# Interface mutations in an antibody Fv designed against a bacterial EthD family reductase

The starting design was an antibody Fv that rested its heavy-chain loops against helices and a strand of a bacterial EthD family reductase.

Target sequence: MIKVSVLYPKGENITFDTDYYCNKHIPLAKARFGSTCKKVEVEAGIGEEAPYIAVGNLYFESVEAFQFAFAQHEAELMGDVVNYTNATPVVQMSKVLIS

Starting design: VH: EVHLLESGGNLVQPGGSLRLSCAASGFPLGLFLISWVRQAPGKGLEWVSGVDGFTGEKDYADAVKGRFTITRDNSKNTLYLQMNSLRAEDTAIYYCAKTSASGGVYYMNSWGQGTLVTVSS VL: DIQMTQSPSSLSASVGDRVTITCQASQDIDDNLAWYQQKPGKAPELRIYDASSLHTGVPSRFSGSGSGTDFTFTISSLQPEDIATYYCQQDDELPPTFGPGTKVDIK

Folding the sequences together gives this model.
């Protein structure tokens, strides 16, 4: 089980439309990834000094499963980013050690 | 919006060193193959180096192996090219270029404006 | 390394003309070929990938064809904004290699 964390950094003049992300973008991602994506969590940063406005966590069986699914839908998913934020997401892929 | 911005190009003497930077915005650098491509004045395009987003594997053109090192900092969404033992034939505009996320695919669908490196006595 | 050649090295044509550029690979690359447009003083821009697929936003007057070792890039009706150098590039194996370019001018 691996976790793909999509981290949206805070910054000057950076905005994030949480309603669109939760109700449009994430449903789009889930529809495209299908059963390959096992779980999704969406988090909002607590406090003005939190380094990230928001975090999207997506869970997959393996890096290879994520890579294959993302490659097929990359243009659509990345093209939708402008509709909810002007932040540049940072991505970390992690092995889940305890859950 | 996808954007790539190169910096660090300068005039250096043969044998010198430079470090180029490529600041990426609008996409997470760590999911894509990112490459450096150079173009000597009045000449064609030459791929220099790349790093795979998923594996972190780095590849180099034969002309630069052992002299150039590609690195990335995913937390800053920035790609680097450390250039050592520079030669006159390294004189070029250096472009940063992004591919699609498909494995085994090496065409560049987004390019930066380039940064000029001049190696001259 | 896979060597790429292009023909012609340069050409001049009138607005509205059909322009054809050819590219040859030193070995079979299936359809793993891209075409780039580079306007003077600008970075290259992708026009065609997988030999014949139009990149997003590319006008329909641009097309590509071929497979194996022989490839063709066509502009069906040349426009003033199409003045550029065009490069083919194989993406079948590392290192990706480019053709020498074809300079297209308006007469």
């Amino acid at each position: 089980m691996i976790k793909v964390s999509v981290l949206y950094p805070k910054g000057e003049n950076i905005t994030f439309d949480t309603d669109y992300y939760c109700n449009k973008h994430i449903p789009l991602a889930k529809a495209r990834f299908g059963s390959t994506c096992k779980k999704v969590e969406v988090e909002a940063g607590i406090g003005e000094e939190a380094p990230y406005i928001a975090v999207g966590n997506l869970y997959f069986e393996s890096v290879e499963a994520f890579q294959f699914a993302f490659a097929q839908h990359e243009a659509e998913l990345m093209g939708d980013v402008v509709n909810y934020t002007n932040a540049t997401p940072v991505v970390q892929m992690s092995k889940v050690l305890i859950s | 919006e996808v954007h790539l911005l190169e910096s660090g190009g300068n005039l250096v003497q043969p044998g010198g060193s430079l470090r180029l930077s490529c600041a990426a915005s609008g996409f997470p650098l760590g999911l894509f193959l990112i490459s450096w491509v150079r173009q000597a004045p009045g000449k064609g395009l030459e791929w220099v180096s790349g790093v795979d987003g998923f594996t972190g594997e780095k590849d180099y053109a034969d002309a630069v192996k052992g002299r150039f090192t590609i690195t990335r900092d995913n937390s800053k969404n920035t790609l680097y090219l450390q250039m050592n033992s520079l030669r006159a034939e390294d004189t070029a505009i250096y472009y940063c270029a992004k591919t699609s996320a498909s494995g085994g695919v090496y065409y560049m669908n987004s390019w930066g404006q380039g940064t000029l490196v001049t190696v001259s006595s | 390394d896979i060597q790429m050649t292009q023909s012609p090295s340069s050409l001049s044509a009138s607005v509205g003309d059909r322009v054809t550029i050819t590219c040859q690979a030193s070995q079979d690359i299936d359809d793993n070929l891209a075409w780039y447009q580079q306007k003077p003083g600008k970075a290259p821009e992708l026009r065609i990938y997988d030999a014949s697929s139009l990149h997003t936003g590319v006008p329909s007057r641009f097309s590509g064809s071929g497979s194996g070792t022989d490839f063709t890039f066509t502009i069906s009706s040349l426009q003033p904004e199409d003045i550029a150098t065009y490069y083919c590039q194989q993406d079948d194996e590392l290192p990706p290699t480019f053709g020498p370019g074809t300079k297209v001018d308006i007469k």

All structures and outcomes were computed, and none was tested experimentally. Binder residues are marked HC (heavy chain) or LC (light chain), and unmarked residues belong to the target. Numbering runs sequentially along each chain rather than by an antibody scheme.

In CDR-H1, HC P28 lay against M78, P89 and V91, HC L31 against F66, F70 and V91, and HC F32 against F70 and E74. HC G26 made a backbone hydrogen bond to T88, which framework residue HC N77 also touched. HC F54 in CDR-H2 covered F66, Q67 and M93, while HC A101 in CDR-H3 met F70 and E74. Each candidate was built on the best design so far, the incumbent, and compared with it.

## Candidate 1

HC G53->E + HC S102->N replaced small residues that grazed M93 and A71, respectively. The pair was predicted to be deleterious. No reliable binding pose emerged, so contacts could not explain the decline.

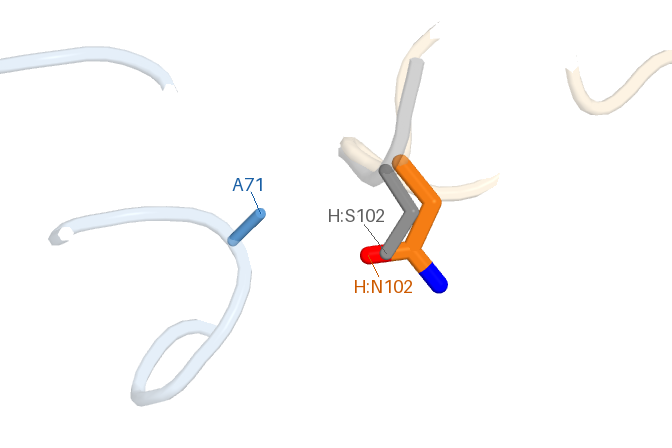
HC S102->N beside A71, with the old side chain in gray, the new one in orange and the target in blue. Throughout, dashed lines are the polar contacts of just the one model drawn; the text counts only contacts that most of the models share.

## Candidate 2

In HC D52->N + HC A101->P + HC S102->P + HC V105->R, the alanine had met F70 and E74, the serine had grazed A71, and the others had lacked stable contacts. The combination was predicted to be neutral and was not kept. Both prolines brushed A71, HC N52 brushed Q67, and HC R105 found no lasting partner. CDR-H3 apparently tolerated stiffer residues here.

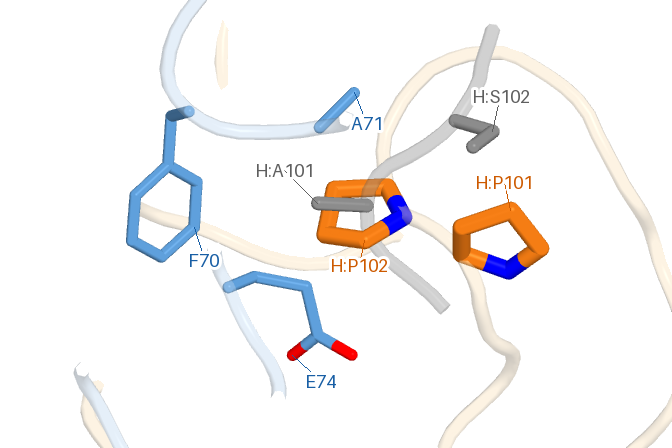
HC A101->P + HC S102->P with F70, A71 and E74.

## Candidate 3

HC G30->Y + HC F32->L + HC F54->L + HC G103->A removed the rings facing F70 and E74 and covering F66, Q67 and M93, and enlarged glycines near M93 and Q67. This candidate underperformed severely in silico and could not be placed with confidence. Lost aromatic packing and crowding were both plausible causes.

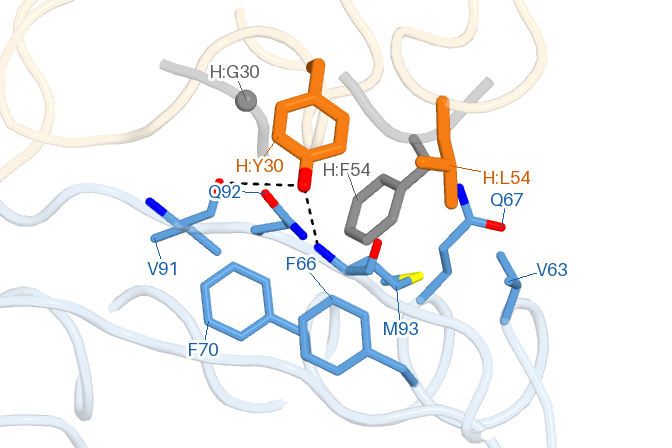
HC F54->L + HC G30->Y among target residues including F66, Q67, V91 and M93.

## Candidate 4

HC F32->Y + HC S102->W altered the ring lying on F70 and E74 and the serine grazing A71. Predicted to be beneficial, the pair was carried into a new incumbent. HC Y32 preserved the ring's packing and added a hydrogen bond to E74, while HC W102 settled against A71. Tyrosine suits a site where an aromatic residue adjoins a carboxylate, and tryptophan offers a broad face to a small helical side chain. Either could have supplied the gain.

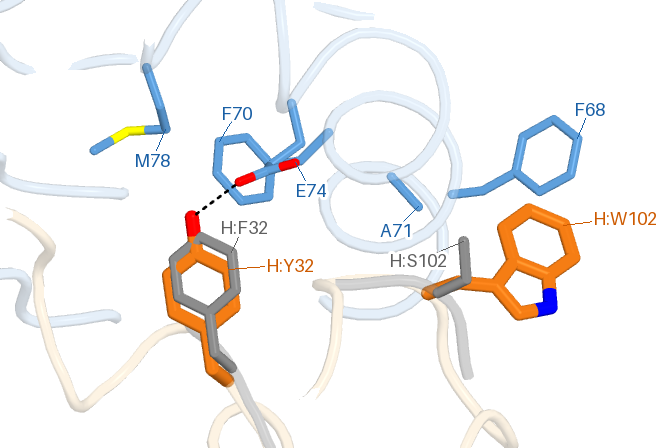
HC F32->Y + HC S102->W with F68, F70, A71, E74 and M78.

## Candidate 5

HC G26->E + HC F27->V + HC Y32->R + HC A101->Y changed the glycine bonded to T88, a phenylalanine skimming M78, T88 and P89, and two residues against F70 and E74. The set was predicted to be strongly deleterious. Without a dependable pose, disrupted packing around F70 remained only a possible explanation.

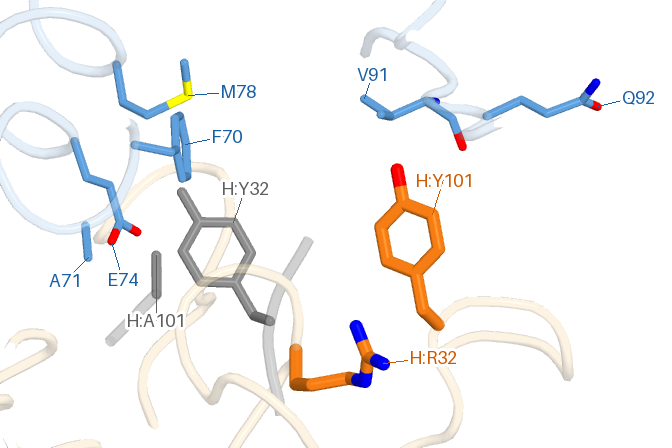
HC Y32->R + HC A101->Y near F70, A71, E74 and M78.

## Candidate 6

HC G30->A + HC T99->S added a methyl group where glycine had grazed M93 and removed one from a residue without stable target contact. The candidate outperformed the incumbent in silico and replaced it. HC A30 lightly touched V91 and M93, and HC A101 gained packing against A71. Such modest changes suggested a subtle settling of the loops, attributable to either mutation.

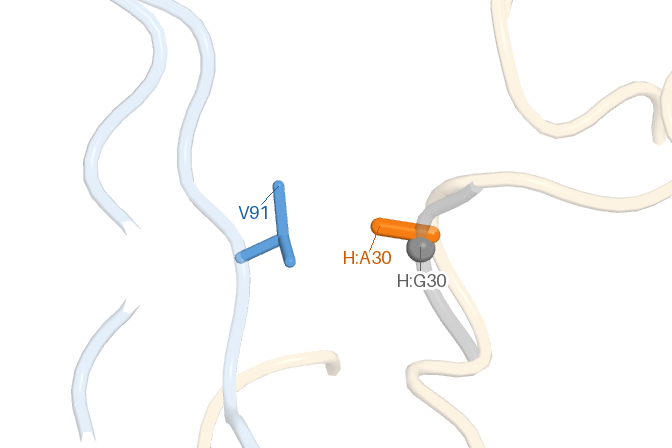
HC G30->A next to V91.

## Candidate 7

HC A30->I + HC K98->H enlarged the alanine near V91 and M93 and replaced a lysine with no lasting target contact. The result underperformed in silico. HC I30 packed against V91 and HC N74 hydrogen-bonded to that residue's backbone, but HC A101 lost A71 and HC W102 lost F68. Closer contact with the strand may have come at the helix's expense.

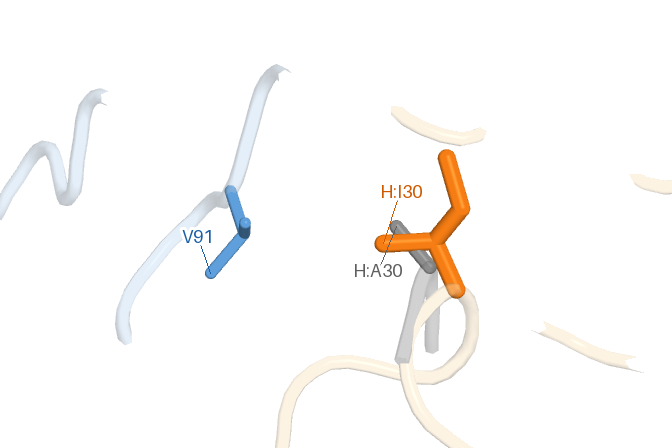
HC A30->I beside V91.

## Candidate 8

HC L31->M + HC Y32->H changed the leucine on F66, F70 and V91 and the tyrosine spanning F70 and E74. The predicted effect was strongly deleterious. Methionine retained the leucine's partners, whereas histidine kept the E74 hydrogen bond but lost F70, and HC P28 lost P89. E74 gained a salt bridge from HC K98 and a backbone hydrogen bond from HC A101, which apparently could not replace the nonpolar packing.

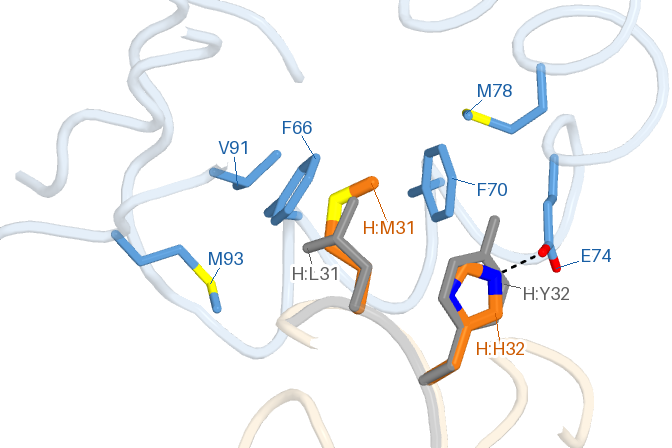
HC L31->M + HC Y32->H among F66, F70, E74 and V91.

## Candidate 9

HC Y32->R + HC F54->L removed one ring from F70 and E74 and another from V63, F66, Q67 and M93. The candidate underperformed by a wide margin in silico, with no trustworthy pose. At least one ring probably mattered greatly, although the pair could not show which.

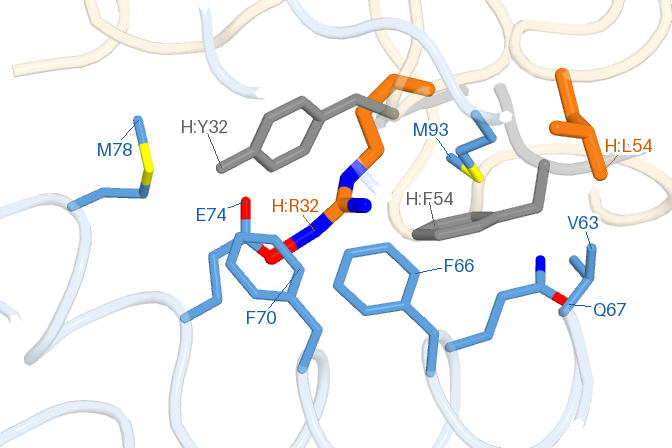
HC F54->L + HC Y32->R with target residues including F66, Q67, F70 and E74.

## Candidate 10

HC G26->R + HC G103->P + LC N32->Y + LC S52->T replaced the glycine bonded to T88, the glycine grazing Q67, and two residues without stable target contacts. The set was predicted to be beneficial and became the incumbent. HC R26 kept the backbone hydrogen bond, HC P103 packed against Q67 and F68, and neither light-chain residue gained a steady partner. Proline may have both added nonpolar surface and steadied CDR-H3, but its contribution was not isolated.

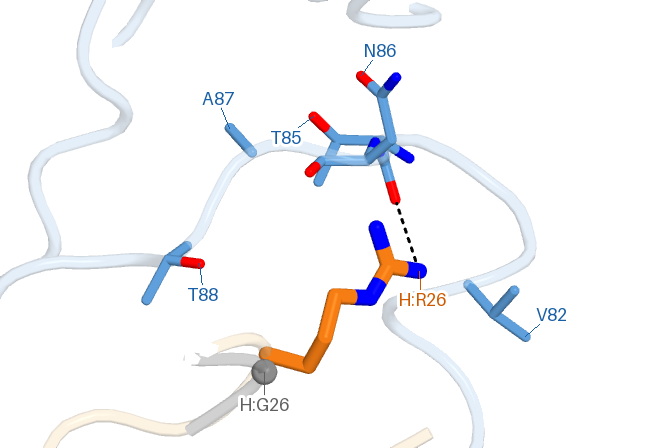
HC G26->R near V82, T85, N86, A87 and T88.

## Candidate 11

HC F27->Y + HC L31->Y + HC F54->L + HC P103->Y altered a light contact near M78, both residues covering F66, and the proline on Q67 and F68. In silico, it underperformed heavily. The binder shifted: HC Y27 hydrogen-bonded to E74 and HC Y31 to the M93 backbone, but HC L54 only grazed M93 and HC Y103 had no stable contact. HC Y32 and HC A101 both lost F70, suggesting a loosened hold on the helix.

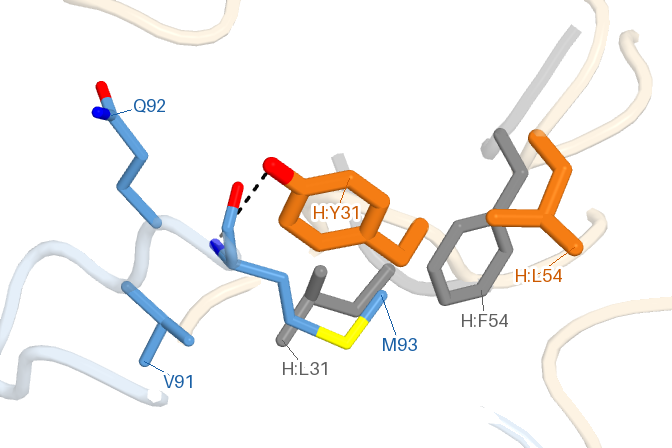
HC L31->Y + HC F54->L with V91, Q92 and M93, the old binder superimposed on the new pose.

## Candidate 12

HC Y32->N + HC W102->Y shrank the tyrosine on F70 and E74 and the tryptophan now covering F68, A71 and Q72. Together they were predicted to be strongly deleterious. HC N32 still hydrogen-bonded to E74, and HC K98 formed a salt bridge there, but the asparagine lost F70 and HC Y102 lost F68. Reduced aromatic contact was the likely cost.

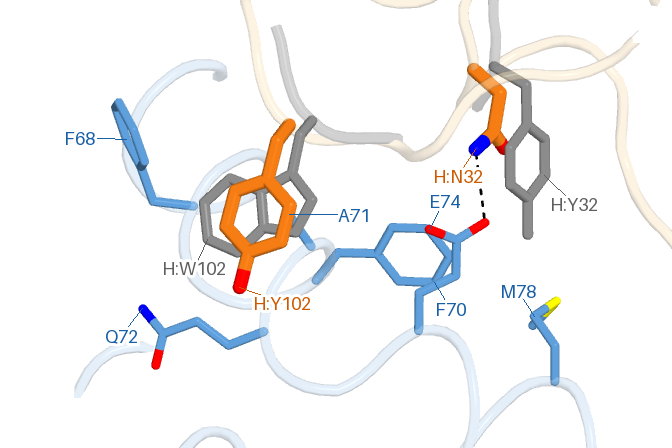
HC W102->Y + HC Y32->N beside F68, F70, A71, Q72 and E74.

## Candidate 13

HC L31->I + HC A101->N changed the leucine against F66, F70 and V91 and the alanine against F70 and A71. This candidate greatly underperformed the incumbent in silico. Asparagine kept the alanine's partners, but isoleucine missed F66, HC P28 lost M78, and HC Y32 lost F70. Branching nearer the backbone, or the larger polar asparagine, may have disturbed a closely fitted cluster.

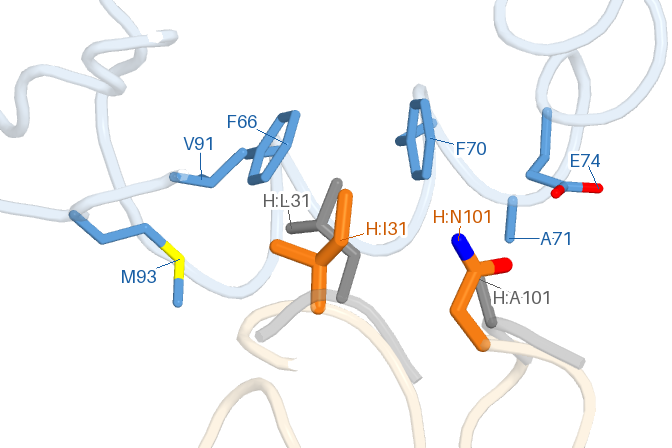
HC L31->I + HC A101->N among F66, F70, A71 and V91.

## Candidate 14

HC F27->A + HC Y32->H + HC K98->R + HC P103->F replaced residues grazing M78 and E74, the tyrosine on F70 and E74, and the proline on Q67 and F68. The combination was predicted to be deleterious. HC R98 formed a salt bridge with E74 and HC H32 hydrogen-bonded to it, but histidine lost F70 and HC F103 merely brushed Q67. Added polar contacts again seemed insufficient compensation.

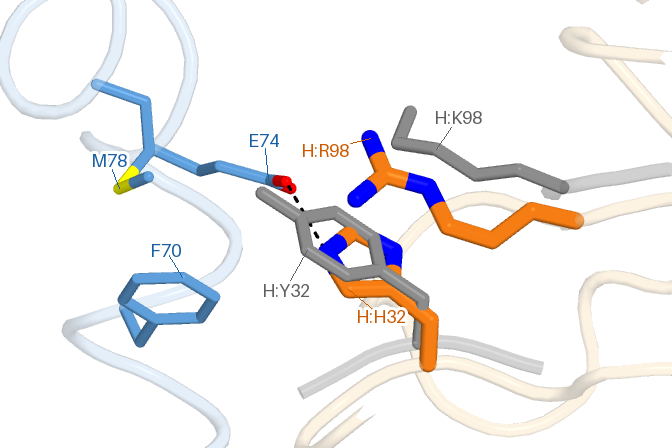
HC Y32->H + HC K98->R with F70, E74 and M78.

## Candidate 15

HC A30->K + HC F54->Y + HC K98->L + HC P103->I changed light contacts with V91, M93 and E74, along with the ring and proline that shared Q67. The prediction was strongly deleterious, and no credible pose emerged. A charge or hydroxyl beside the nonpolar patch around M93 might have been costly, but no contacts were available to support this.

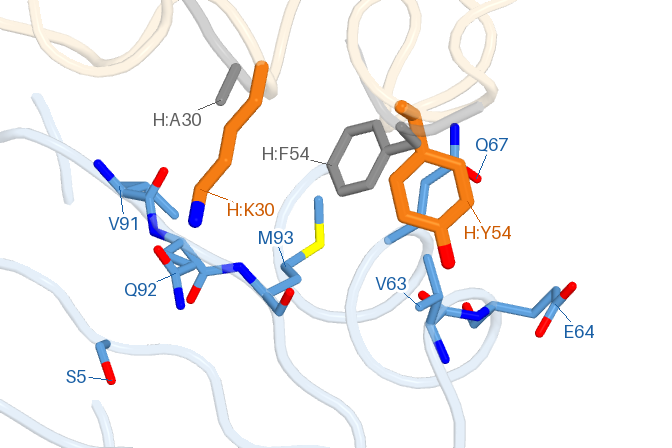
HC F54->Y + HC A30->K near V63, Q67, V91 and M93, the variant superimposed on the earlier design's pose.

## Candidate 16

HC F27->Y + HC L31->F + HC Y32->R + HC P103->Y altered the ring skimming M78, two residues on F70, and the proline on Q67 and F68. It underperformed sharply in silico. In a shifted pose, HC R32 formed a salt bridge with E74 but lost F70, HC F31 exchanged F66 for M78, and HC Y103 retained only Q67. HC A101 lost F70 and A71, so the bulkier residues may have displaced the loops.

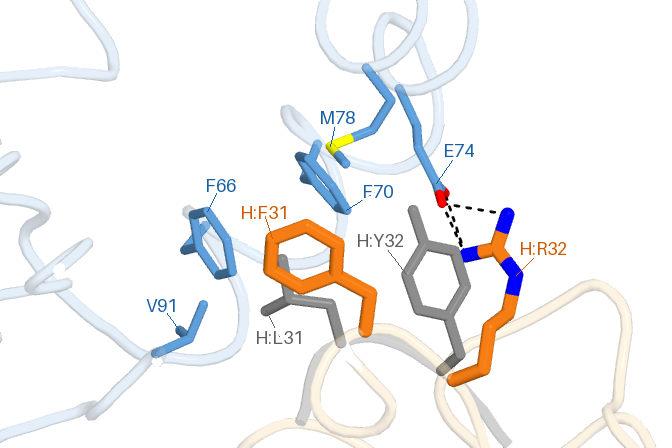
HC L31->F + HC Y32->R with F66, F70, E74, M78 and V91.

## Candidate 17

HC R26->N + HC F54->E + HC K98->P + HC A101->G affected, in order, contacts with T88, the patch around F66, E74, and F70 with A71. The set was predicted to be highly deleterious, leaving the pose unresolved. Glutamate seemed ill suited to a largely hydrophobic patch, although proline and glycine could also have reshaped CDR-H3.

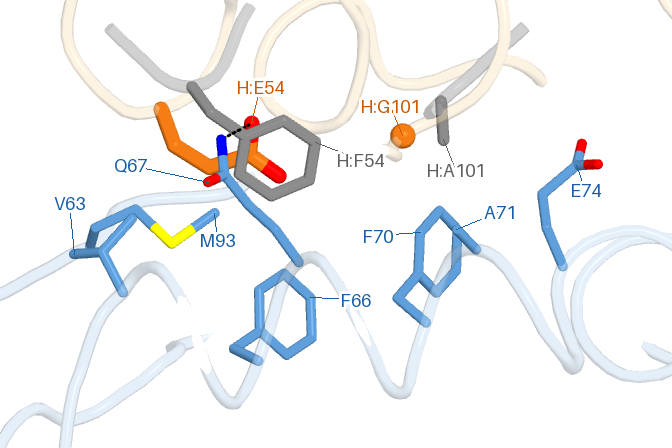
HC F54->E + HC A101->G near V63, F66, F70, A71 and M93.

## Candidate 18

HC Y32->F + HC A101->L removed the hydroxyl from the tyrosine bonded to E74 and enlarged the alanine on F70 and A71. The pair underperformed severely in silico. HC F32 retained only packing with E74 and HC L101 only with F70, while HC K98 gained a salt bridge to E74. Because phenylalanine had reached F70 in the starting design, the leucine may have crowded it away.

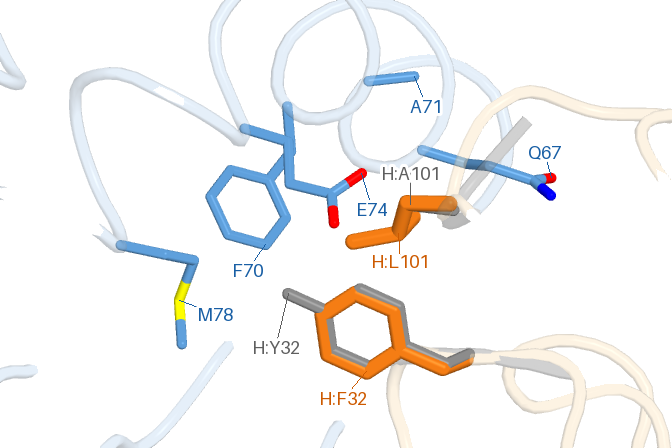
HC A101->L + HC Y32->F beside Q67, F70, A71, E74 and M78.

## The final design and the target's preferences

Candidate 10 was the best design overall and far outperformed the start in silico, although its interface was predicted with only moderate confidence. It carried HC G26->R + HC G30->A + HC F32->Y + HC T99->S + HC S102->W + HC G103->P + LC N32->Y + LC S52->T.

Final design: VH: EVHLLESGGNLVQPGGSLRLSCAASRFPLALYLISWVRQAPGKGLEWVSGVDGFTGEKDYADAVKGRFTITRDNSKNTLYLQMNSLRAEDTAIYYCAKSSAWPGVYYMNSWGQGTLVTVSS VL: DIQMTQSPSSLSASVGDRVTITCQASQDIDDYLAWYQQKPGKAPELRIYDATSLHTGVPSRFSGSGSGTDFTFTISSLQPEDIATYYCQQDDELPPTFGPGTKVDIK

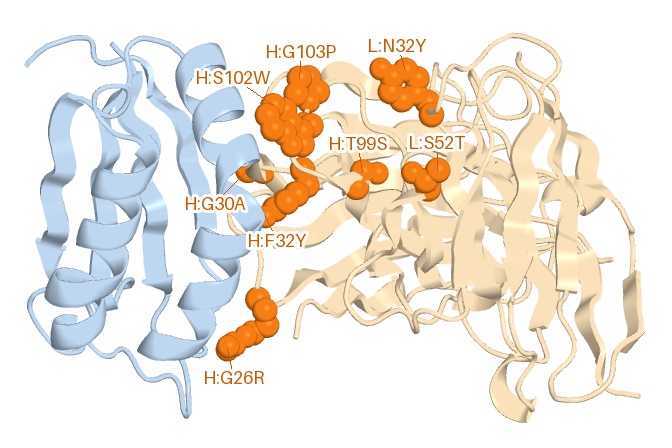
The final complex, with the target in pale blue, the binder in pale orange and side chains that differ from the start as orange spheres.

Since mutations always came in groups, preferences at single positions remained inferences. The predictions favored close heavy-chain packing over the hydrophobic surface formed by F66, F70, M78, V91 and M93. That called for proline at HC 28, leucine at HC 31, phenylalanine at HC 54, and a tyrosine at HC 32 able both to cover F70 and to hydrogen-bond to E74. In CDR-H3, they favored a compact residue such as alanine at HC 101, a broad tryptophan at HC 102 and proline at HC 103, extending coverage to F68 and A71. A small side chain suited HC 30, while HC 26 held T88 through a backbone hydrogen bond as either glycine or arginine.

The predictions disfavored combinations that reshaped HC L31, replaced HC Y32 or HC F54, or put bulky residues at HC 30 or HC 101. Above all, they disfavored trading packing for charge pairing: every candidate that gained a salt bridge to E74 also lost nonpolar contacts and underperformed in silico.